# Shaping an antibody Fv against Ycf54

The target, uncharacterized protein Ycf54 from Pyropia yezoensis: MTTYYFALASQNFLLVQEPLEEVFRERVNYYQSNNKAIDFWLIPNPSFLEKPEMISFKNLVPKDAVAIISTNPIFINWLKLRIGYICIGQFEDNLQLSEESLNITVLTDKI

The starting antibody Fv: VH: EVQLVQSGAEVKKPGESLKISCKGSGYNFEDDVIGWVRQMPGKGLEWMGYIFLEMSDTRYSEKFKVQVTISADKSISTAYLQWSSLKASDTAMYYCARVNAGGRFYGYFDVWGQGTLVTVSS VL: DIVMTQTPLSLSVTPGQPASISCRSSQSLADIAGRNELHWYLQKPGQSPQLLIYEVSNRFSGVPDRFSGSGSGTDFTLKISRVEAEDVGVYYCMQTLSAPLTFGQGTKVEIK

Backbone model:
């Protein structure tokens, strides 16, 4: 079981309206410069919202939601300060993260 | 024990420079977010800005971004607030505070420094 | 910037009586998922601020249950069911929805 921390918003807000590409580019550059393993991912329409403990989030978030998840809670808190308006939370799971979910360059290109 | 210890009180004249410090102990300071808060005599609290130490990312309230510089030295677990030219209106108590509470992620201030009183007068 | 307005700015309370402090924001403090990003701090005389309540109604560790918070959107309330001498100080609301983070003006609570 791994604790994941998340930042949650609509896809329109995070992927279209906000400067997420710039924010992610800065974080990716930091990781590359310091030889750090990737510990954050972008998850469109996150299935973790189907968990029973997430019902309040699911009921309040549009069906086209997107989450940024990480094992680093400080990174998620920083996203809240930097972007604002996003919803922060946590859950426990054994996620099987895809290569696309782990590929930060693909994430920044999709934006 | 998690603590933020600030440098001592300062008495300065207008036009002088000043750099005050906030040293963290009892936790991994270098991965944290440190905010600065001003309290003018007899007045309320004003958020000045923050530094995310891991990336040296700084953000300022519009009111303060020309007035001060926020910085840090991670090797000695210390954040700084700096003026290049003090004014009498800079007379205030200055607090540093931790924005992140040991894995809590809501962006509120959970640990505060004791404050640094800065007095600027001729 | 989100403006936070507290009322009253000063309270004089007989020990054992309730107190109520209002905080209003210039815009909704609900995040995209509807959670309200409003917190309360107490600054006792001569001390640094300390966290009382986070996210409207959650008491921070060690905070007595006579403190309670409520509200949503733009209107929030801190209540002290029975004011004690140790509750003297200035109470601030603060929003963390969007930078710049902003505080209310403060409400000074005194014992009369």

The target site has a helical part, where hydrophobic Ile74, Trp78 and Leu81 lie among Asn77, Lys80 and Arg82, with Glu26, Arg27 and Tyr30 nearby. It continues through a loop carrying Tyr85 into a strand carrying Cys87 and Ile88.

All structures and effects on binding here are computed predictions, not measurements. Numbering runs sequentially along each chain and follows no antibody scheme. Each variant is built on, and compared with, the best design so far, called the working design.

## 1. Light-chain Arg35

Problem: Should I expect light-chain Arg35 to Asn to leave binding intact, or change it?

Solution: Leave it about intact, by prediction, so the working design stands. This CDR-L1 arginine rests against target Phe57 and Cys87 and hydrogen-bonds to the Ile88 backbone, whereas asparagine only grazes Cys87. New contacts elsewhere, including a salt bridge from light-chain Asp31 to target Lys80, may compensate.

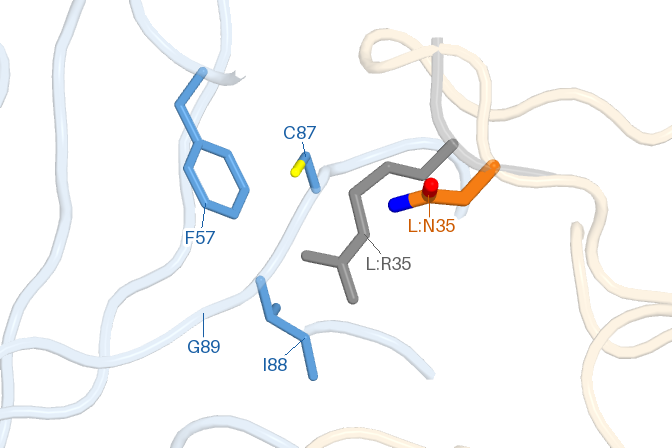
Light-chain Arg35 to Asn near target Phe57, Cys87 and Ile88, with the old side chain gray, the new one orange and target residues blue. In every panel, a dashed line is a polar contact in that particular model; the description keeps to bonds found in a majority of the models.

## 2. CDR-H3 and CDR-L1

Problem: How does a variant with heavy-chain Asn100 to Met and Gly103 to Val, plus light-chain Asp31 to Trp and Ala33 to Leu, bind compared with the working design?

Solution: It is predicted to bind far more weakly and is discarded. Originally, heavy-chain Asn100 hydrogen-bonds to target Asn77, and both light-chain residues touch target Cys87. The bulkier replacements may not fit, but the variant cannot be placed reliably enough to tell.

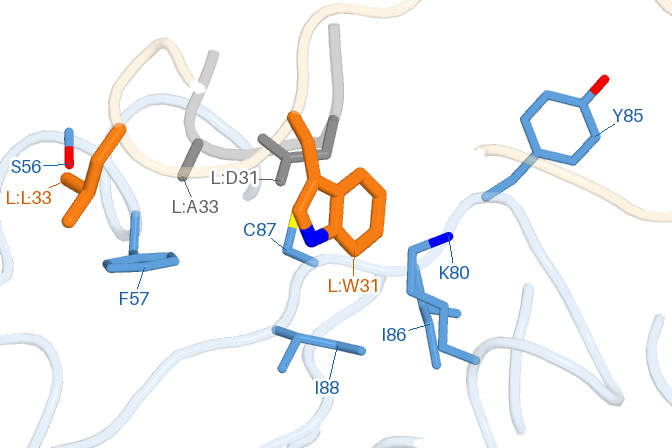
Light-chain Asp31 to Trp and Ala33 to Leu near target Tyr85 and Cys87, with the old binder laid onto the new pose.

## 3. Heavy-chain Asp57 and Arg59

Problem: What happens to affinity when heavy-chain Asp57 to Glu and Arg59 to Glu are introduced?

Solution: Predicted affinity falls, and neither is kept. In CDR-H2, Asp57 hydrogen-bonds to target Trp78 and forms a salt bridge with target Arg82, which heavy-chain Arg59 also touches. The new pose is too uncertain to read, though extra negative charge near target Glu26 could be unfavourable.

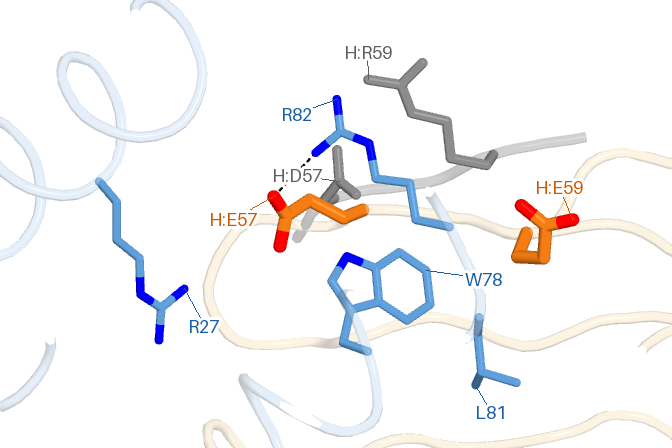
Heavy-chain Asp57 to Glu and Arg59 to Glu near target Trp78 and Arg82.

## 4. CDR-H2 and CDR-L1

Problem: Does heavy-chain Arg59 to Glu, with light-chain Asp31 to Tyr, Arg35 to Tyr and Glu37 to Asp, favour or disfavour binding?

Solution: As modelled, it probably disfavours binding, and the set is dropped. Heavy-chain Glu59 gains a salt bridge to target Arg82, but heavy-chain Asp57 loses its own. Light-chain Tyr31 meets target Tyr85, light-chain Asp37 keeps the bridge to target Lys80, and light-chain Tyr35 gives up the arginine's contacts. No substitution can be blamed individually.

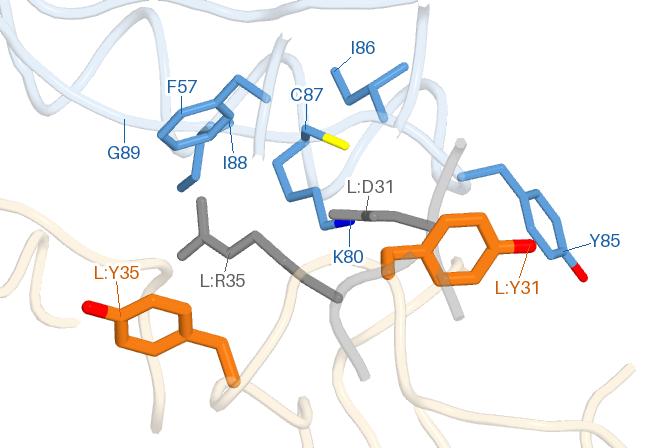
Light-chain Asp31 to Tyr and Arg35 to Tyr near target Phe57, Tyr85 and Cys87.

## 5. Hydrophobic side chains on both chains

Problem: What happens to binding with heavy-chain Phe52 to Ile and Gly107 to Leu, plus light-chain Glu37 to Trp and Ser98 to Ile?

Solution: Predicted binding probably goes down, so the working design stands. Heavy-chain Ile52 still reaches target Trp78 but no longer Ile74, and light-chain Trp37 touches target Lys80 without pairing its charge. Added packing by heavy-chain Leu107 and light-chain Ile98 apparently fails to repay these losses.

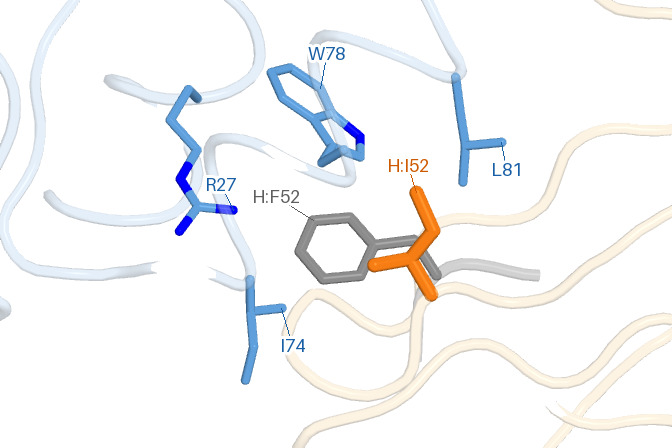
Heavy-chain Phe52 to Ile near target Ile74 and Trp78.

## 6. Heavy-chain Phe105

Problem: If the working design acquires heavy-chain Phe105 to His, which way does binding move?

Solution: Sharply upward, by prediction, and this becomes the working design. The CDR-H3 phenylalanine lies against target Ile88, while the more polar histidine has no lasting target contact, so local contacts do not explain the gain. The Fv may settle differently, since heavy-chain Asp31 and Glu54 now reach target Ile74, and heavy-chain Val33 meets target Leu81.

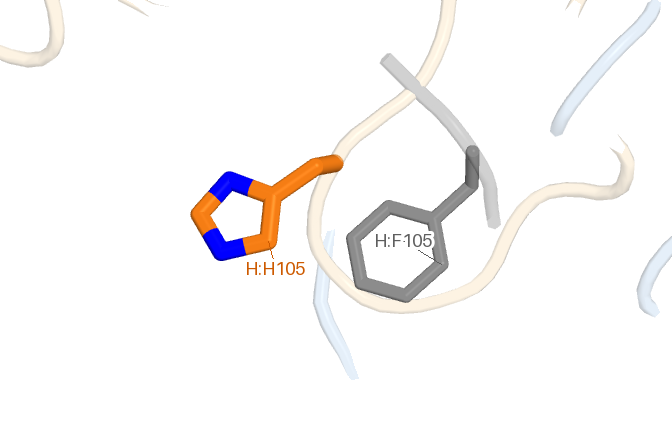
Heavy-chain Phe105 to His, with the old binder laid onto the new pose and no target residue close enough to draw.

## 7. Heavy-chain Tyr106 and light-chain Leu101

Problem: Should I expect heavy-chain Tyr106 to Phe with light-chain Leu101 to Phe to change binding?

Solution: Yes, the predicted change is for the better, and both are carried forward. Heavy-chain Phe106 retains target Asn77, Lys80 and Leu81 while releasing Ile88. In CDR-L3, the larger Phe101 reaches target Leu81, where leucine had no steady contact. Better burial of this hydrophobic spot is plausible, though neither substitution is tested alone.

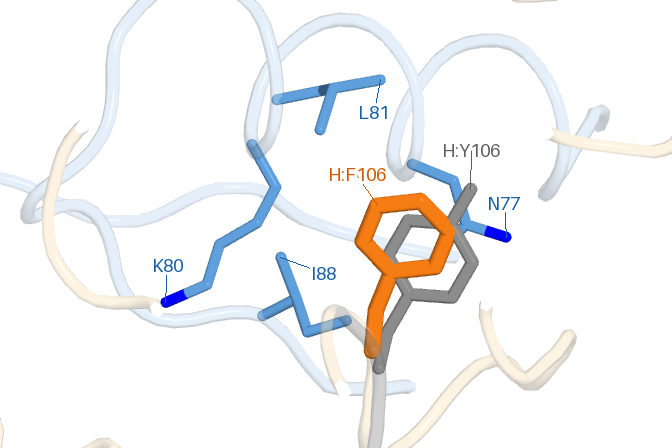
Heavy-chain Tyr106 to Phe near target Asn77, Lys80, Leu81 and Ile88.

## 8. Heavy-chain Asp31 and Asp57

Problem: How does a variant with heavy-chain Asp31 to Glu and Asp57 to Ser compare?

Solution: It is expected to bind much as the working design does, and is not adopted. Either acid at heavy-chain position 31 touches target Ile74. Heavy-chain Ser57 loses the bonds to target Trp78 and Arg82 but removes a like charge beside Glu26, perhaps an even trade.

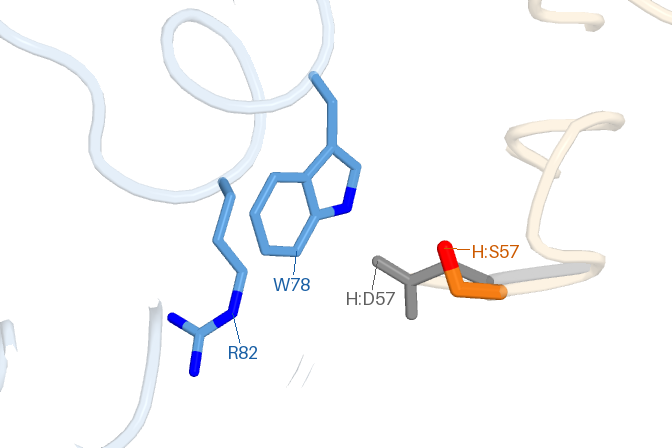
Heavy-chain Asp57 to Ser near target Trp78 and Arg82.

## 9. Heavy-chain Ala101 and light-chain Ile32

Problem: What happens to affinity with heavy-chain Ala101 to Leu and light-chain Ile32 to Leu?

Solution: Computed affinity holds about steady, so the working design stands. Heavy-chain Leu101 gains packing and a backbone hydrogen bond with target Asn77. Light-chain Leu32 keeps the backbone bond to target Tyr85 and spreads onto Val61 and Cys87. Light-chain Asp31 and Ala33 lose target Cys87, possibly cancelling the gains.

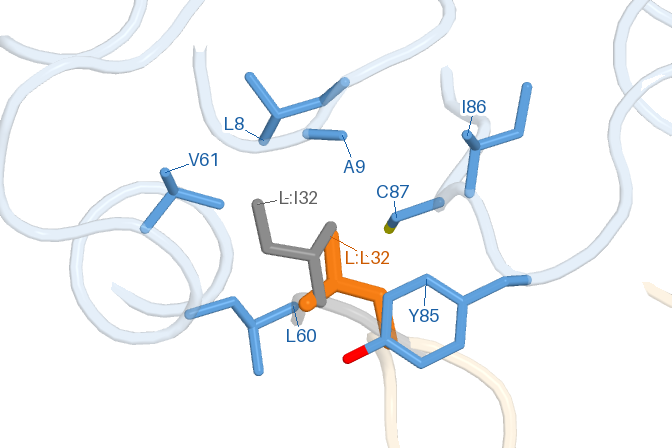
Light-chain Ile32 to Leu near target Ala9, Val61, Tyr85 and Cys87.

## 10. Polar and aliphatic substitutions

Problem: Do heavy-chain Asp57 to Ser and Asn100 to Asp, with light-chain Ile32 to Leu and Leu97 to Ile, favour or disfavour binding?

Solution: They are predicted to do neither and are set aside. Heavy-chain Ser57 again loses the aspartate's bonds, and heavy-chain position 100 has no steady contact either way. Light-chain Leu32 preserves its backbone bond to target Tyr85, while light-chain Ile97 keeps only the packing there. The lost bonds seem dispensable in this combination.

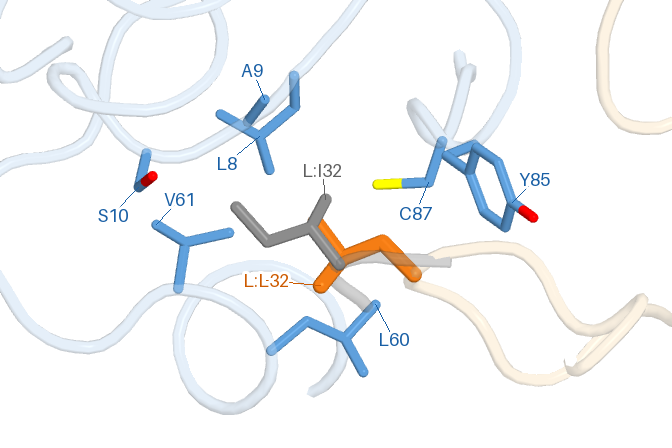
Light-chain Ile32 to Leu near target Val61, Tyr85 and Cys87.

## 11. Serine at heavy-chain 106

Problem: What happens to binding in the heavy-chain Phe106 to Ser variant?

Solution: Predicted binding goes down, so phenylalanine stays. Serine makes hydrogen bonds with target Asn77 and, through backbone, Lys80, but cannot reach Leu81. Polar bonds, which compete with water, appear a poor exchange for the ring's packing.

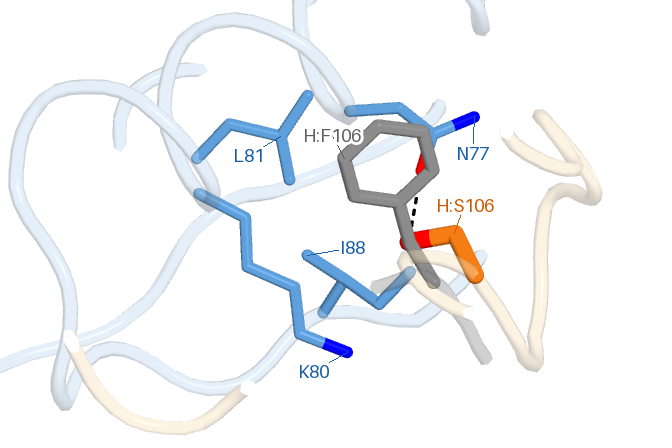
Heavy-chain Phe106 to Ser near target Asn77, Lys80 and Leu81.

## 12. Light-chain Ser98

Problem: If the working design acquires light-chain Ser98 to Met, which way does binding move?

Solution: The prediction stays about flat, and serine remains. Both side chains lean on target Tyr85 from CDR-L3. Methionine loses serine's hydrogen bond to it, but light-chain Gln27 forms one, which may compensate.

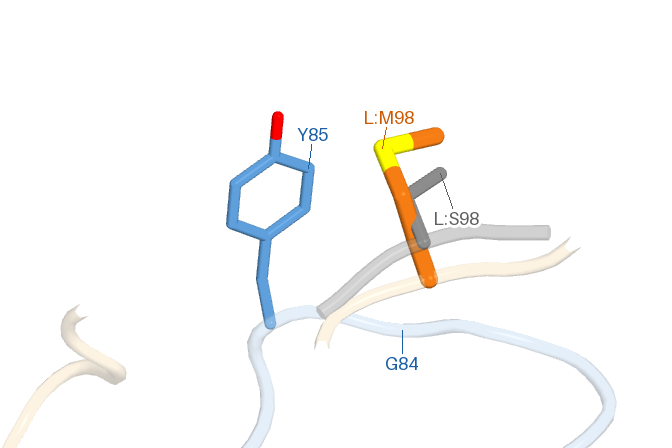
Light-chain Ser98 to Met near target Gly84 and Tyr85.

## 13. CDR-H3, CDR-L1 and CDR-L2

Problem: Should I expect heavy-chain Gly102 to Leu and Gly103 to Arg, with light-chain Ala33 to Val and Phe60 to Ala, to change binding?

Solution: No, modelled binding is about the same, and none is kept. Heavy-chain Arg103 settles against target Tyr5 and Pro73, and light-chain Val33 adds target Phe57 and Val61. The other two make no lasting contact. Losses elsewhere, at target Gln90 and Cys87, may offset the added packing.

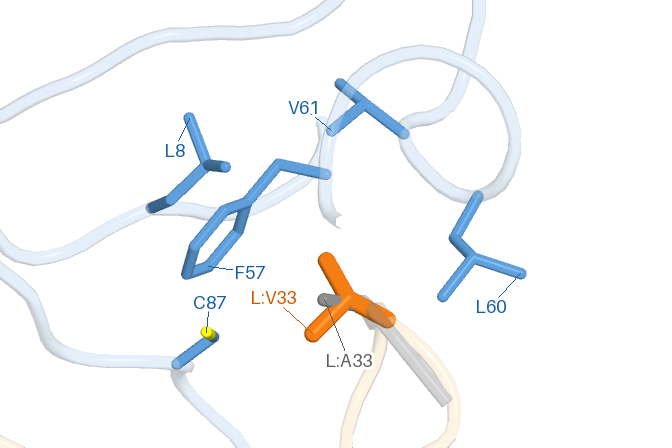
Light-chain Ala33 to Val near target Phe57, Val61 and Cys87.

## 14. Threonine at heavy-chain 106

Problem: How does the heavy-chain Phe106 to Thr variant bind compared with the working design?

Solution: It is predicted to bind more weakly and is discarded. Threonine touches target Asn77, Lys80 and Ile88 but, like serine, misses Leu81. Both results suggest that a large hydrophobic ring suits this position better than a small polar group.

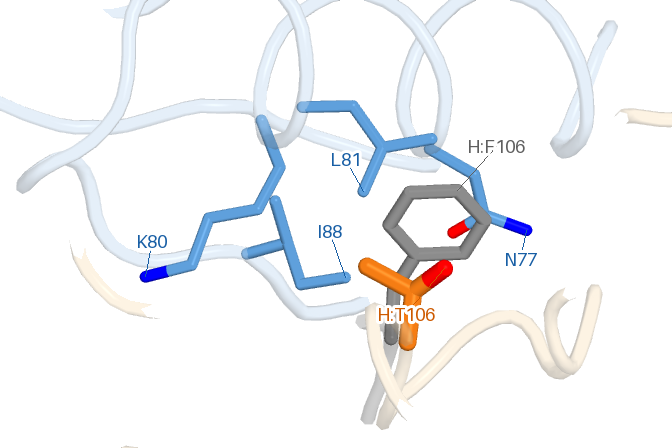
Heavy-chain Phe106 to Thr near target Asn77, Lys80, Leu81 and Ile88.

## 15. CDR-H1, CDR-H3 and CDR-L3

Problem: What happens to affinity with heavy-chain Val33 to Leu, Ala101 to Leu and Gly102 to Ser, plus light-chain Leu97 to Ile?

Solution: Predicted affinity rises slightly, and all four are kept. Heavy-chain Leu101 covers target Ile74, Asn77 and Trp78, where alanine only brushed Asn77. Heavy-chain Leu33 loosens the contact with target Leu81, heavy-chain Ser102 skims target Ile74, and light-chain Ile97 loses a backbone bond to target Tyr85. The new packing may help, but heavy-chain Leu101 also appears in neutral variant 9, so credit belongs to the combination.

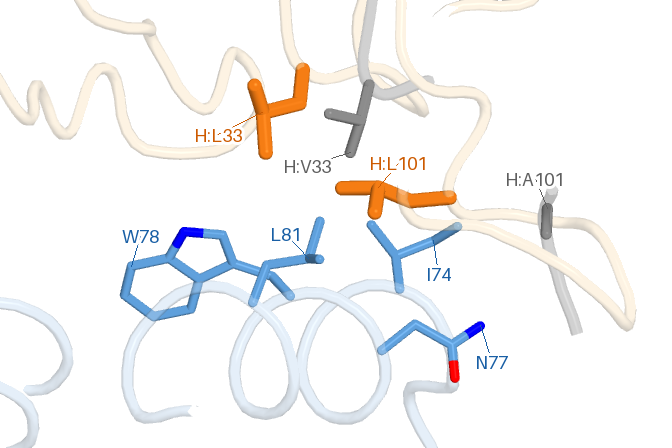
Heavy-chain Ala101 to Leu and Val33 to Leu near target Ile74, Asn77, Trp78 and Leu81.

## What this target wants

Variant 15 is the best overall, with a confidently modelled interface and predicted binding far better than at the start. It carries heavy-chain Val33 to Leu, Ala101 to Leu, Gly102 to Ser, Phe105 to His and Tyr106 to Phe, with light-chain Leu97 to Ile and Leu101 to Phe.

Its sequence: VH: EVQLVQSGAEVKKPGESLKISCKGSGYNFEDDLIGWVRQMPGKGLEWMGYIFLEMSDTRYSEKFKVQVTISADKSISTAYLQWSSLKASDTAMYYCARVNLSGRHFGYFDVWGQGTLVTVSS VL: DIVMTQTPLSLSVTPGQPASISCRSSQSLADIAGRNELHWYLQKPGQSPQLLIYEVSNRFSGVPDRFSGSGSGTDFTLKISRVEAEDVGVYYCMQTISAPFTFGQGTKVEIK

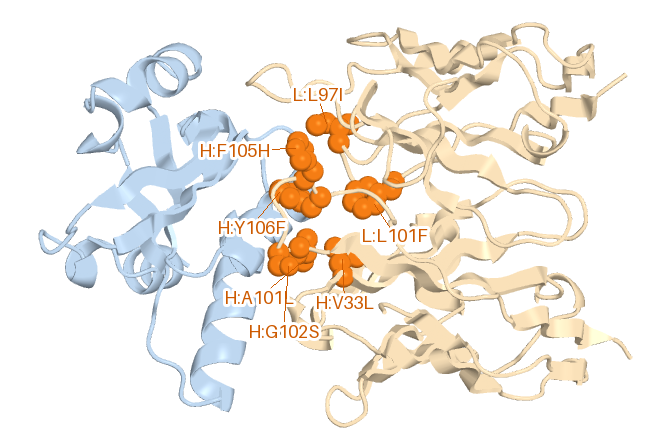
The final complex, with the target pale blue, the binder pale orange and side chains that differ from the start as orange spheres.

The predictions favour hydrophobic cover for the target's helices: heavy-chain Phe52 and Leu101 over target Ile74 and Trp78, heavy-chain Met55 against target Tyr30 and Trp78, heavy-chain Phe106 along target Asn77 and Lys80, and light-chain Phe101 on target Leu81. They strongly prefer histidine to phenylalanine at heavy-chain 105, apparently for indirect reasons.

Around this core, the favoured design pairs acids with target bases: heavy-chain Glu54 with target Arg27, and light-chain Asp31 with target Lys80. It holds target Tyr85 through the backbone of light-chain Ile32, hydrogen bonds from light-chain Gln27 and Ser28, and packing by light-chain Ile97.

The predictions argue against small polar residues at heavy-chain 106, paired glutamates at heavy-chain 57 and 59, and the combined bulk tried at heavy-chain 100 and 103 and light-chain 31 and 33. Extra contacts alone often leave predicted binding unchanged, so weigh each one against what its neighbours lose.